User: An exposed methionine, ringed by binder side chains, marks this site on the fungal large ribosomal subunit protein mL53.

Target: MITRFLTEVNTKFNPFMRTAKTARNFLALLPPNARADGMKINAKMLPRFSKEPTTLELKFKDGKEMKLDLEKLKIRDVEEEVNRHSRLLARQEELSG

Starting minibinder: GERARRILEKIIERLKENVRKSSGEEKDEFENFLFAYENALERGASLETIRRDLRMMMEGEDAVSRAIGRILREIDRQ

Predicted starting complex, target first:
Amino acid sequence: MITRFLTEVNTKFNPFMRTAKTARNFLALLPPNARADGMKINAKMLPRFSKEPTTLELKFKDGKEMKLDLEKLKIRDVEEEVNRHSRLLARQEELSG
Amino acid sequence: GERARRILEKIIERLKENVRKSSGEEKDEFENFLFAYENALERGASLETIRRDLRMMMEGEDAVSRAIGRILREIDRQ
């Protein structure tokens, strides 16, 4: 997964729901120095009986925001969405330089 | 501050013990809690936030909820 264009990662999850694992797996794909390099990473627990879905919100260096419903997307789907926009930004970077 | 950091470290150690002793769905649930509190440690969460979050998780009667309840009671005793 291409992560160098991400500036912010926010997730809300319920520890008792299976979809929390998708959120955990996504954050595990981030570089270990991401926070030190300036990425904002927030993971918030939902109450046990909350009806709110597990979500992932991403911000990119170009200001694009993605809100992903992890009740519907598997980890592979999330990687594809991130890579699609990251490849566009990588191409723009190549042409600028 | 430092007190919240020490409490988070204790919570994380208790959760790691529960991960080692559990299996299946319970193990996944403990791993999700461990993930949350490792992020709280990195973010520097306040003691009030930590206590509030734990209280929201104690409402069930399952083994994981009871383990979380024991952790909260231990923290409240200092």
């Amino acid at each position: 997964m291409i992560t160098r264009f991400l500036t912010e990662v926010n997730t809300k999850f319920n520890p008792f729901m299976r979809t929390a694992k998708t959120a955990r797996n996504f954050l595990a794909l981030l570089p270990p120095n991401a926070r030190a390099d300036g990425m904002k990473i927030n993971a918030k627990m939902l109450p046990r009986f909350s009806k709110e879905p597990t979500t992932l919100e991403l911000k990119f260096k170009d200001g694009k925001e993605m809100k992903l419903d992890l009740e519907k997307l598997k980890i592979r789907d999330v990687e594809e969405e991130v890579n699609r926009h990251s490849r566009l930004l990588a191409r723009q970077e190549e042409l600028s330089g | 501050g430092e007190r919240a950091r020490r409490i988070l470290e204790k919570i994380i150690e208790r959760l790691k013990e529960n991960v080692r002793k559990s299996s299946g769905e319970e193990k996944d649930e403990f791993e999700n809690f461990l993930f949350a509190y490792e992020n709280a440690l990195e973010r520097g969460a306040s003691l009030e936030t930590i206590r509030r979050d734990l209280r929201m998780m104690m409402e069930g009667e399952d083994a994981v909820s009871r383990a979380i309840g024991r952790i909260l009671r231990e923290i409240d005793r200092q």

How do they meet?

Model: Binder helices 2 and 3 surround that methionine, target M45, and helix 2 also reaches target F13, P15, F16, R24 and R35. Every structure and binding change here is a computational prediction, not an observation.

User: I only have budget for variants that improve binding. Does F35N+A36I qualify?

Model: Binder F35 lies against target F13, R24, L27 and A43, and binder A36 against target F13 and M45. It doesn't qualify; predicted binding drops sharply. No reliable pose emerges, perhaps because the ring is lost, isoleucine crowds its neighbours, or both.

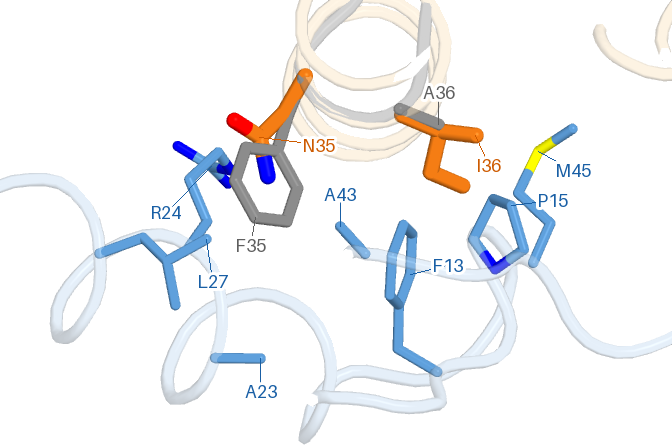
F35N+A36I is overlaid on the earlier pose, old side chains gray and new orange, with target residues including F13, L27 and M45 blue. Dashes in these pictures mark polar contacts in a single prediction; the discussion ignores those that don't recur across predictions.

User: Evaluate the effect of E31R on affinity.

Model: Binder E31 forms a salt bridge with target R24. Predicted affinity decreases greatly. The binder cannot be placed confidently, so repulsion between the arginines is only a possible contributor.

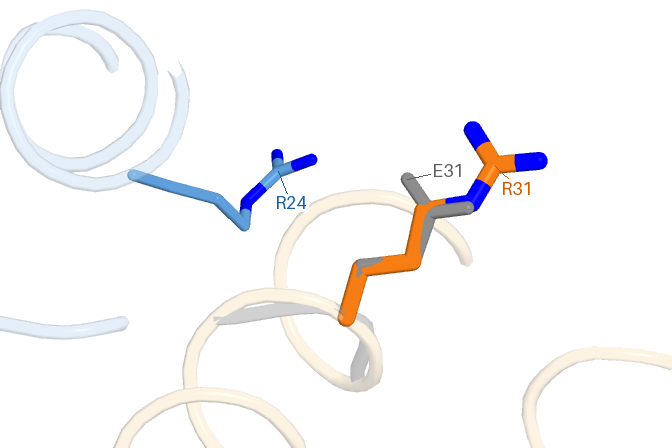
E31R is overlaid on the earlier pose beside target R24.

User: Does E29Q+E31R+E42Q strengthen the binder's hold?

Model: These binder glutamates touch target F16, R24 and R35 respectively, the latter two through salt bridges. Yes, modelled binding strengthens, making this the running best. Binder Q29 hydrogen-bonds to target F16's backbone, binder R31 rests against target R24, and binder Q42 hydrogen-bonds to target R35. The contacts don't explain why E31R is tolerated in this company.

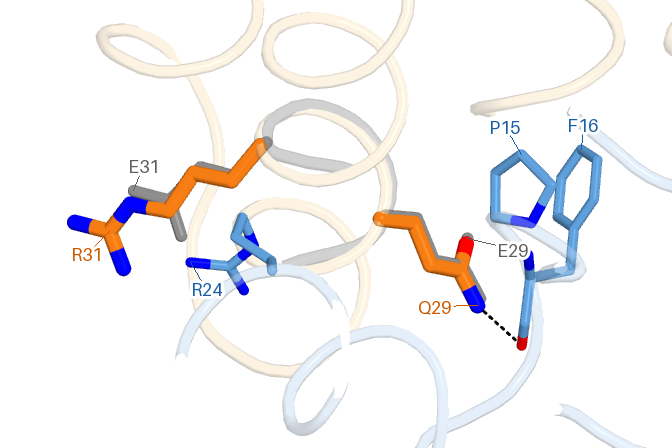
E29Q and E31R appear with target P15, F16 and R24.

User: Is R31E+F35Y worse at binding than the running best?

Model: Binder R31 touches target R24, while binder F35 covers the patch around target F13 and L27. Yes, it is predicted to be worse. The salt bridge returns, but the tyrosine touches only target R24, suggesting that its hydroxyl suits the nonpolar patch poorly.

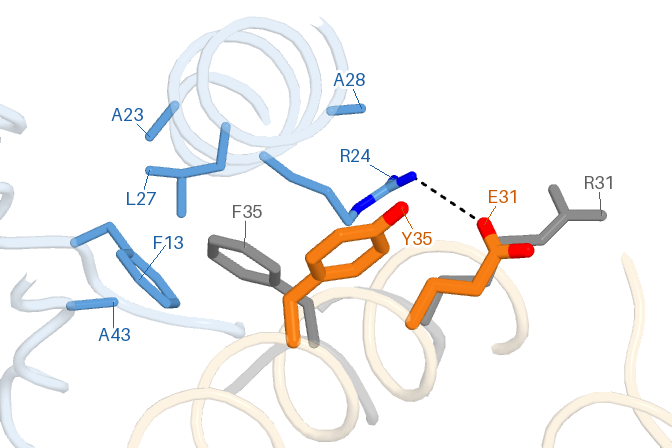
R31E+F35Y is shown near target F13, R24, L27 and A43.

User: Does D53N help or hurt?

Model: Binder D53, on helix 3, leans on target M45. Neither, by prediction, so D53 stays. Asparagine makes the same contact, which apparently needs no charge.

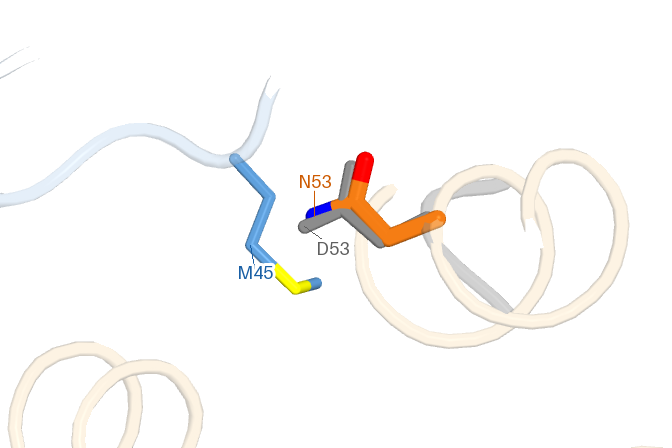
D53N sits beside target M45.

User: Is the effect of Y37L+M57V+S65F positive, negative, or null?

Model: Binder Y37 touches target M45, binder M57 spans target P15, F16, M45 and P47, and binder S65 grazes target F16 and R48. The computed effect is strongly negative. Leucine loses steady contact, phenylalanine only brushes target R48, and valine gains a backbone hydrogen bond there but leaves target P47. Thinner packing around target M45 may contribute, though no mutation is isolated.

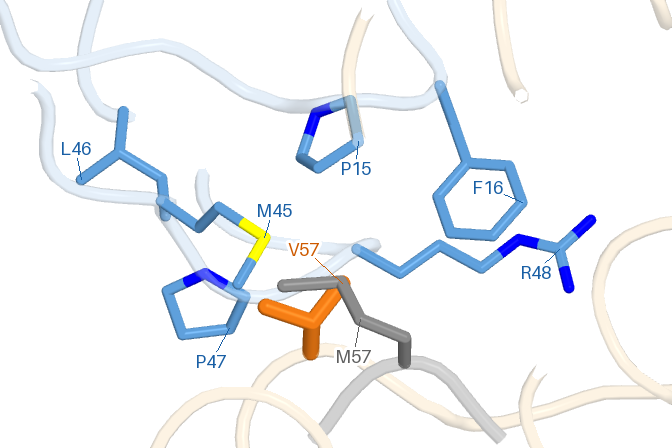
M57V appears with target P15, F16 and M45 through R48.

User: Does Y37F earn a place in my budget?

Model: Binder Y37 rests its ring on target M45. It does; predicted binding goes up, and the mutation is kept. Phenylalanine preserves the contact, so shedding the hydroxyl plausibly makes a better match for the greasy methionine.

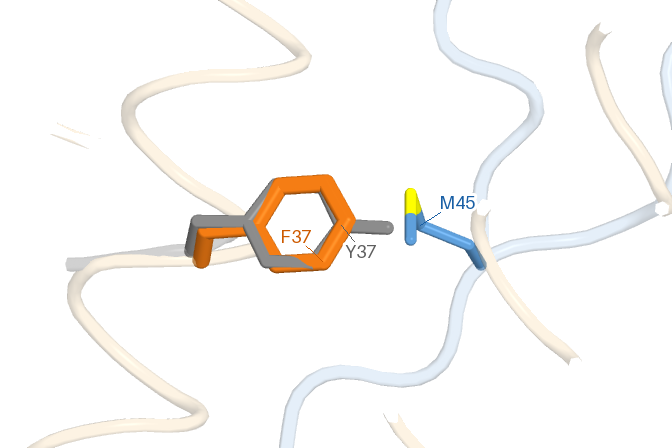
Y37F is drawn against target M45.

User: How does F33I+G60T+D62N affect affinity?

Model: Binder F33 contacts target P15, F16 and M45; in the binder's loop, G60 skims target R48 and D62 forms a salt bridge with it. Expected affinity falls steeply. Isoleucine retains only target P15, and although threonine reaches target R48 and F49, the salt bridge disappears, as does binder S65's hydrogen bond. These losses may add up.

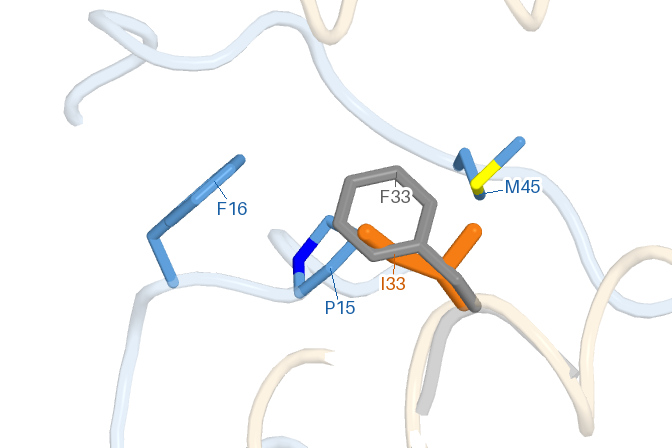
F33I is shown with target P15, F16 and M45.

User: Does E2R+F33I tighten binding?

Model: Binder E2, on helix 1, has no lasting target contact, while binder F33 bridges target P15, F16 and M45. No, predicted binding stays roughly level, and neither mutation is kept. Arginine makes no steady contact, and isoleucine again retains only target P15. F33I alone therefore seems unlikely to explain the previous drop.

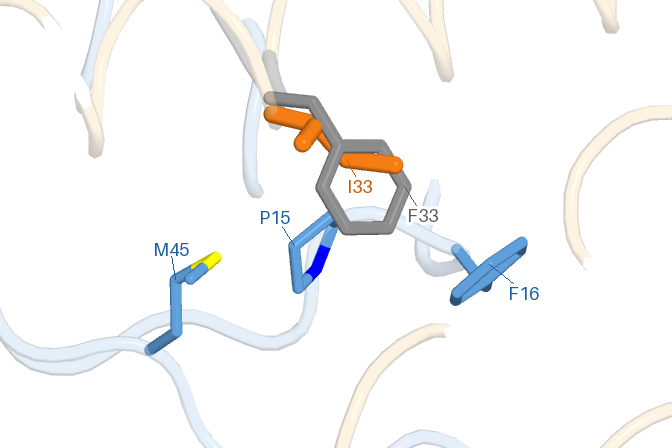
This variant's F33I appears beside target P15, F16 and M45.

User: Does M57Y bind worse than the running best?

Model: Binder M57 nestles among target P15, F16, M45 and P47. Yes, modelled binding is worse. Tyrosine adds target L46 and R48, including a hydrogen bond to L46's backbone, while binder E59 leaves target F49. The added contacts don't explain the decline; a rigid ring may fit less comfortably than flexible methionine.

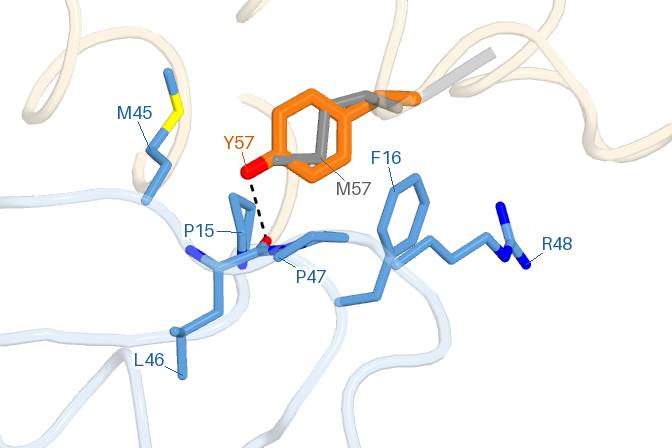
M57Y is drawn among target P15, F16 and M45 through R48.

User: Is D28A+F35G a help or a hindrance?

Model: Binder D28 forms salt bridges with target K21 and R24, and binder F35 covers target F13, A23, R24, L27 and A43. It hurts predicted binding badly, leaving no trustworthy pose. Glycine removes the ring and can destabilize a helix, but the lost charge could also matter.

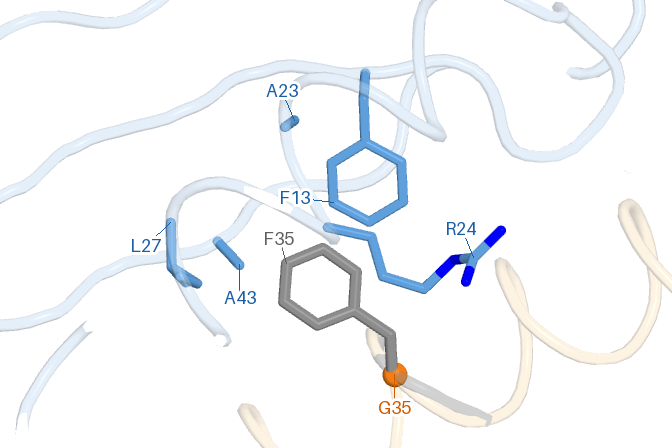
F35G is overlaid on the earlier pose near target F13, A23, R24, L27 and A43.

User: Is Q29M+F33L positive, negative, or null for affinity?

Model: Binder Q29 hydrogen-bonds to target F16's backbone, and binder F33 touches target P15, F16 and M45. Negative, in the prediction. Methionine still touches target F16 without that bond, leucine reaches only target P15, and binder D28 loses its salt bridges. Any of these might contribute.

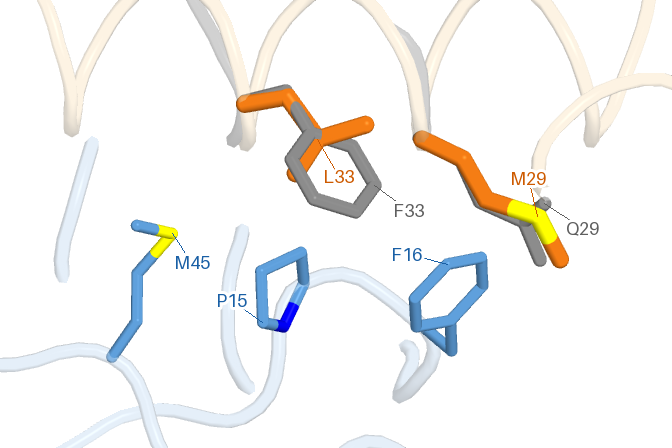
Q29M+F33L appears with target P15, F16 and M45.

User: Does R43N+M56Q qualify for my budget?

Model: Binder R43 only brushes target R35, N42 and A43; binder M56 touches target P47 and shares a backbone hydrogen bond with target R48. It qualifies; predicted binding rises, and both mutations carry forward. Binder N43 hydrogen-bonds to target R35, N42 and the I41 backbone, while glutamine preserves methionine's contacts. The new bonds plausibly outweigh binder D28's lost salt bridges, though neither mutation is tested alone.

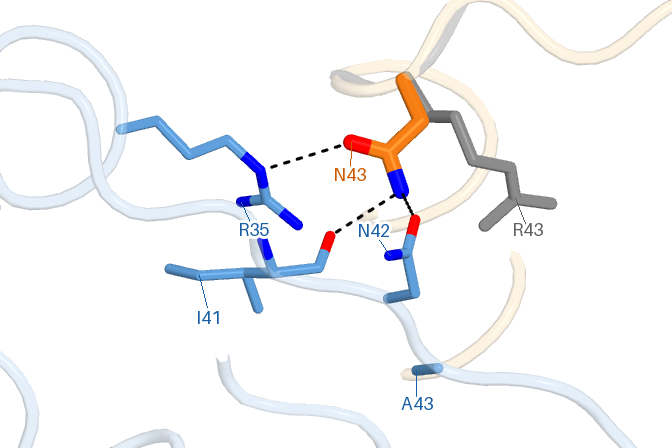
R43N is shown with target R35, I41, N42 and A43.

User: Evaluate what Q42E does to affinity.

Model: Binder Q42 hydrogen-bonds to target R35. There is no discernible effect on computed affinity, so glutamine stays. Glutamate touches that arginine without the bond, suggesting the bond adds little here.

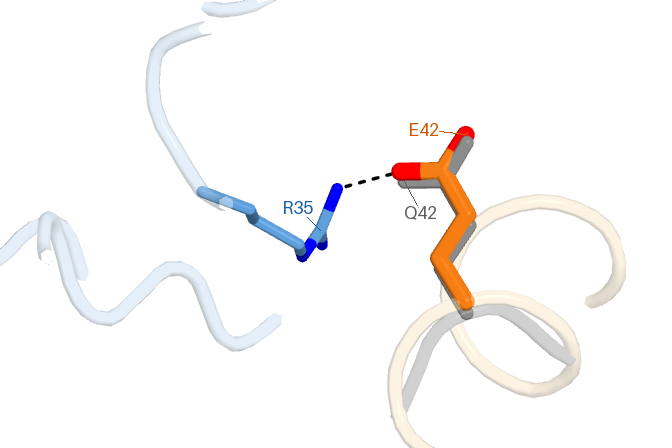
Q42E sits beside target R35.

User: Does N32I+F33L+N39V strengthen the hold?

Model: Binder N32 hydrogen-bonds to target R24 and the P15 backbone, binder N39 to target R35, and binder F33 contacts target P15, F16 and M45. No, predicted binding gets much weaker. Isoleucine and valine still pack against the target, while leucine keeps only target P15. Nonpolar side chains cannot replace the asparagines' hydrogen bonds, which is probably part of the cost.

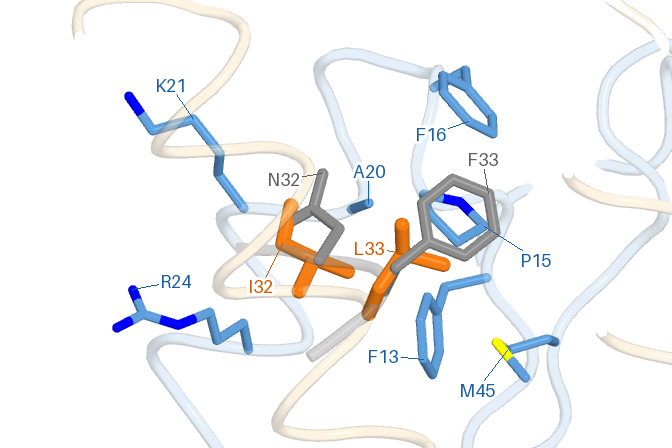
N32I and F33L appear near target P15, F16, R24 and M45.

User: Is Q56Y+M57V worse than the running best?

Model: Both binder residues touch target P47, with M57 also reaching target P15, F16 and M45. Yes, expected binding is worse. Tyrosine stays on target P47, valine loses target P15 and F16, and binder F37 and D53 leave target M45. The pair may shift how helix 3 sits.

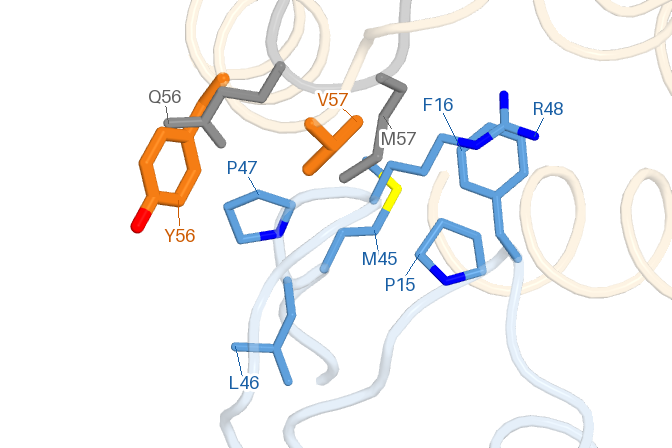
Q56Y+M57V is drawn with target P15, F16 and M45 through R48.

User: Does N32E+A36V+D53Y help or hurt?

Model: Binder N32 hydrogen-bonds to target P15 and R24, binder A36 touches target F13 and M45, and binder D53 also meets that methionine. It hurts greatly, by prediction. Glutamate gains a salt bridge to target R24 but loses the backbone bond. Valine and tyrosine touch target M45 while binder F33 and F37 lose it, suggesting that added bulk displaces them.

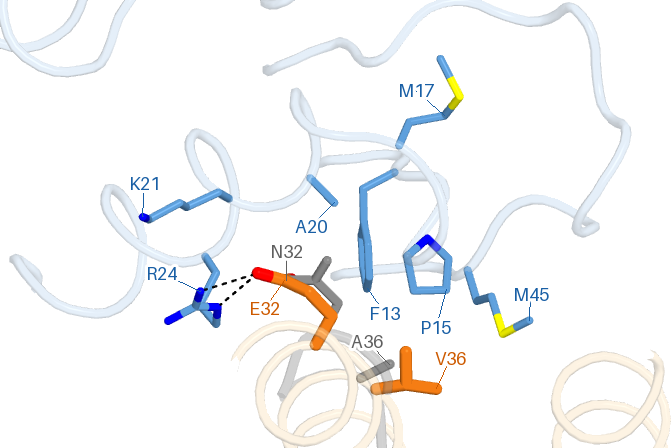
N32E and A36V are shown near target F13, P15, R24 and M45.

User: Is A40M's effect positive, negative, or null?

Model: Binder A40, on helix 2, makes no consistent target contact. The predicted effect is null, so alanine stays. Methionine merely grazes target M45, probably too lightly to matter.

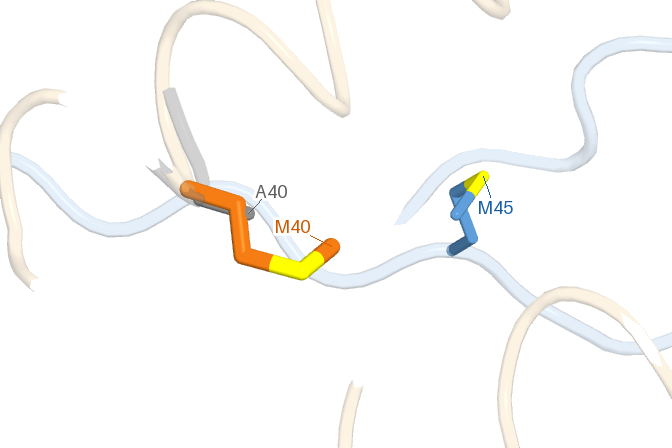
A40M appears beside target M45.

User: Which design comes out best, and what does this target want?

Model: The best carries E29Q+E31R+Y37F+E42Q+R43N+M56Q and is predicted to bind far better than the start.

Final sequence: GERARRILEKIIERLKENVRKSSGEEKDQFRNFLFAFENALQNGASLETIRRDLRQMMEGEDAVSRAIGRILREIDRQ

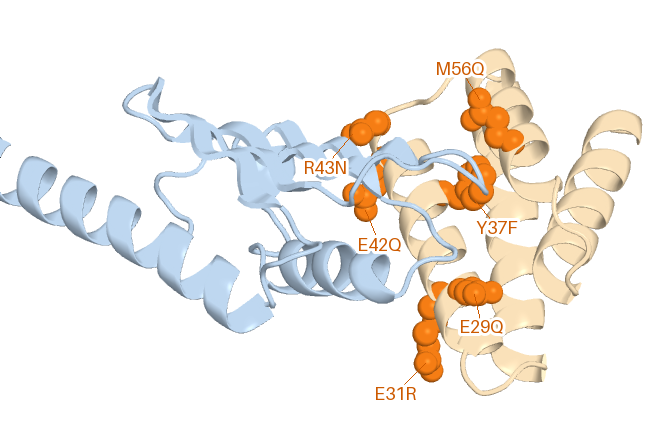
The final complex shows the target pale blue and the binder pale orange, with side chains changed from the start as orange spheres.

The predictions favor a nonpolar centre: binder F35 on the patch around target F13 and L27, with binder F37, small A36 and flexible M57 around target M45. Around it they favor neutral amides, with binder Q29 and N32 bonding to the target's F16 and P15 backbone, and binder N39 and N43 to target R35. Binder Q56 against target P47 and D62 opposite target R48 also look worth keeping, though much of this evidence comes from combined mutations.

Binder positions 33, 40, 42 and 53 tolerate some change. The predictions disfavor tyrosine at binder position 57, E31R on its own, and combinations that replace binder F35, enlarge A36, shorten M57 or give up N32's hydrogen bond to the target backbone.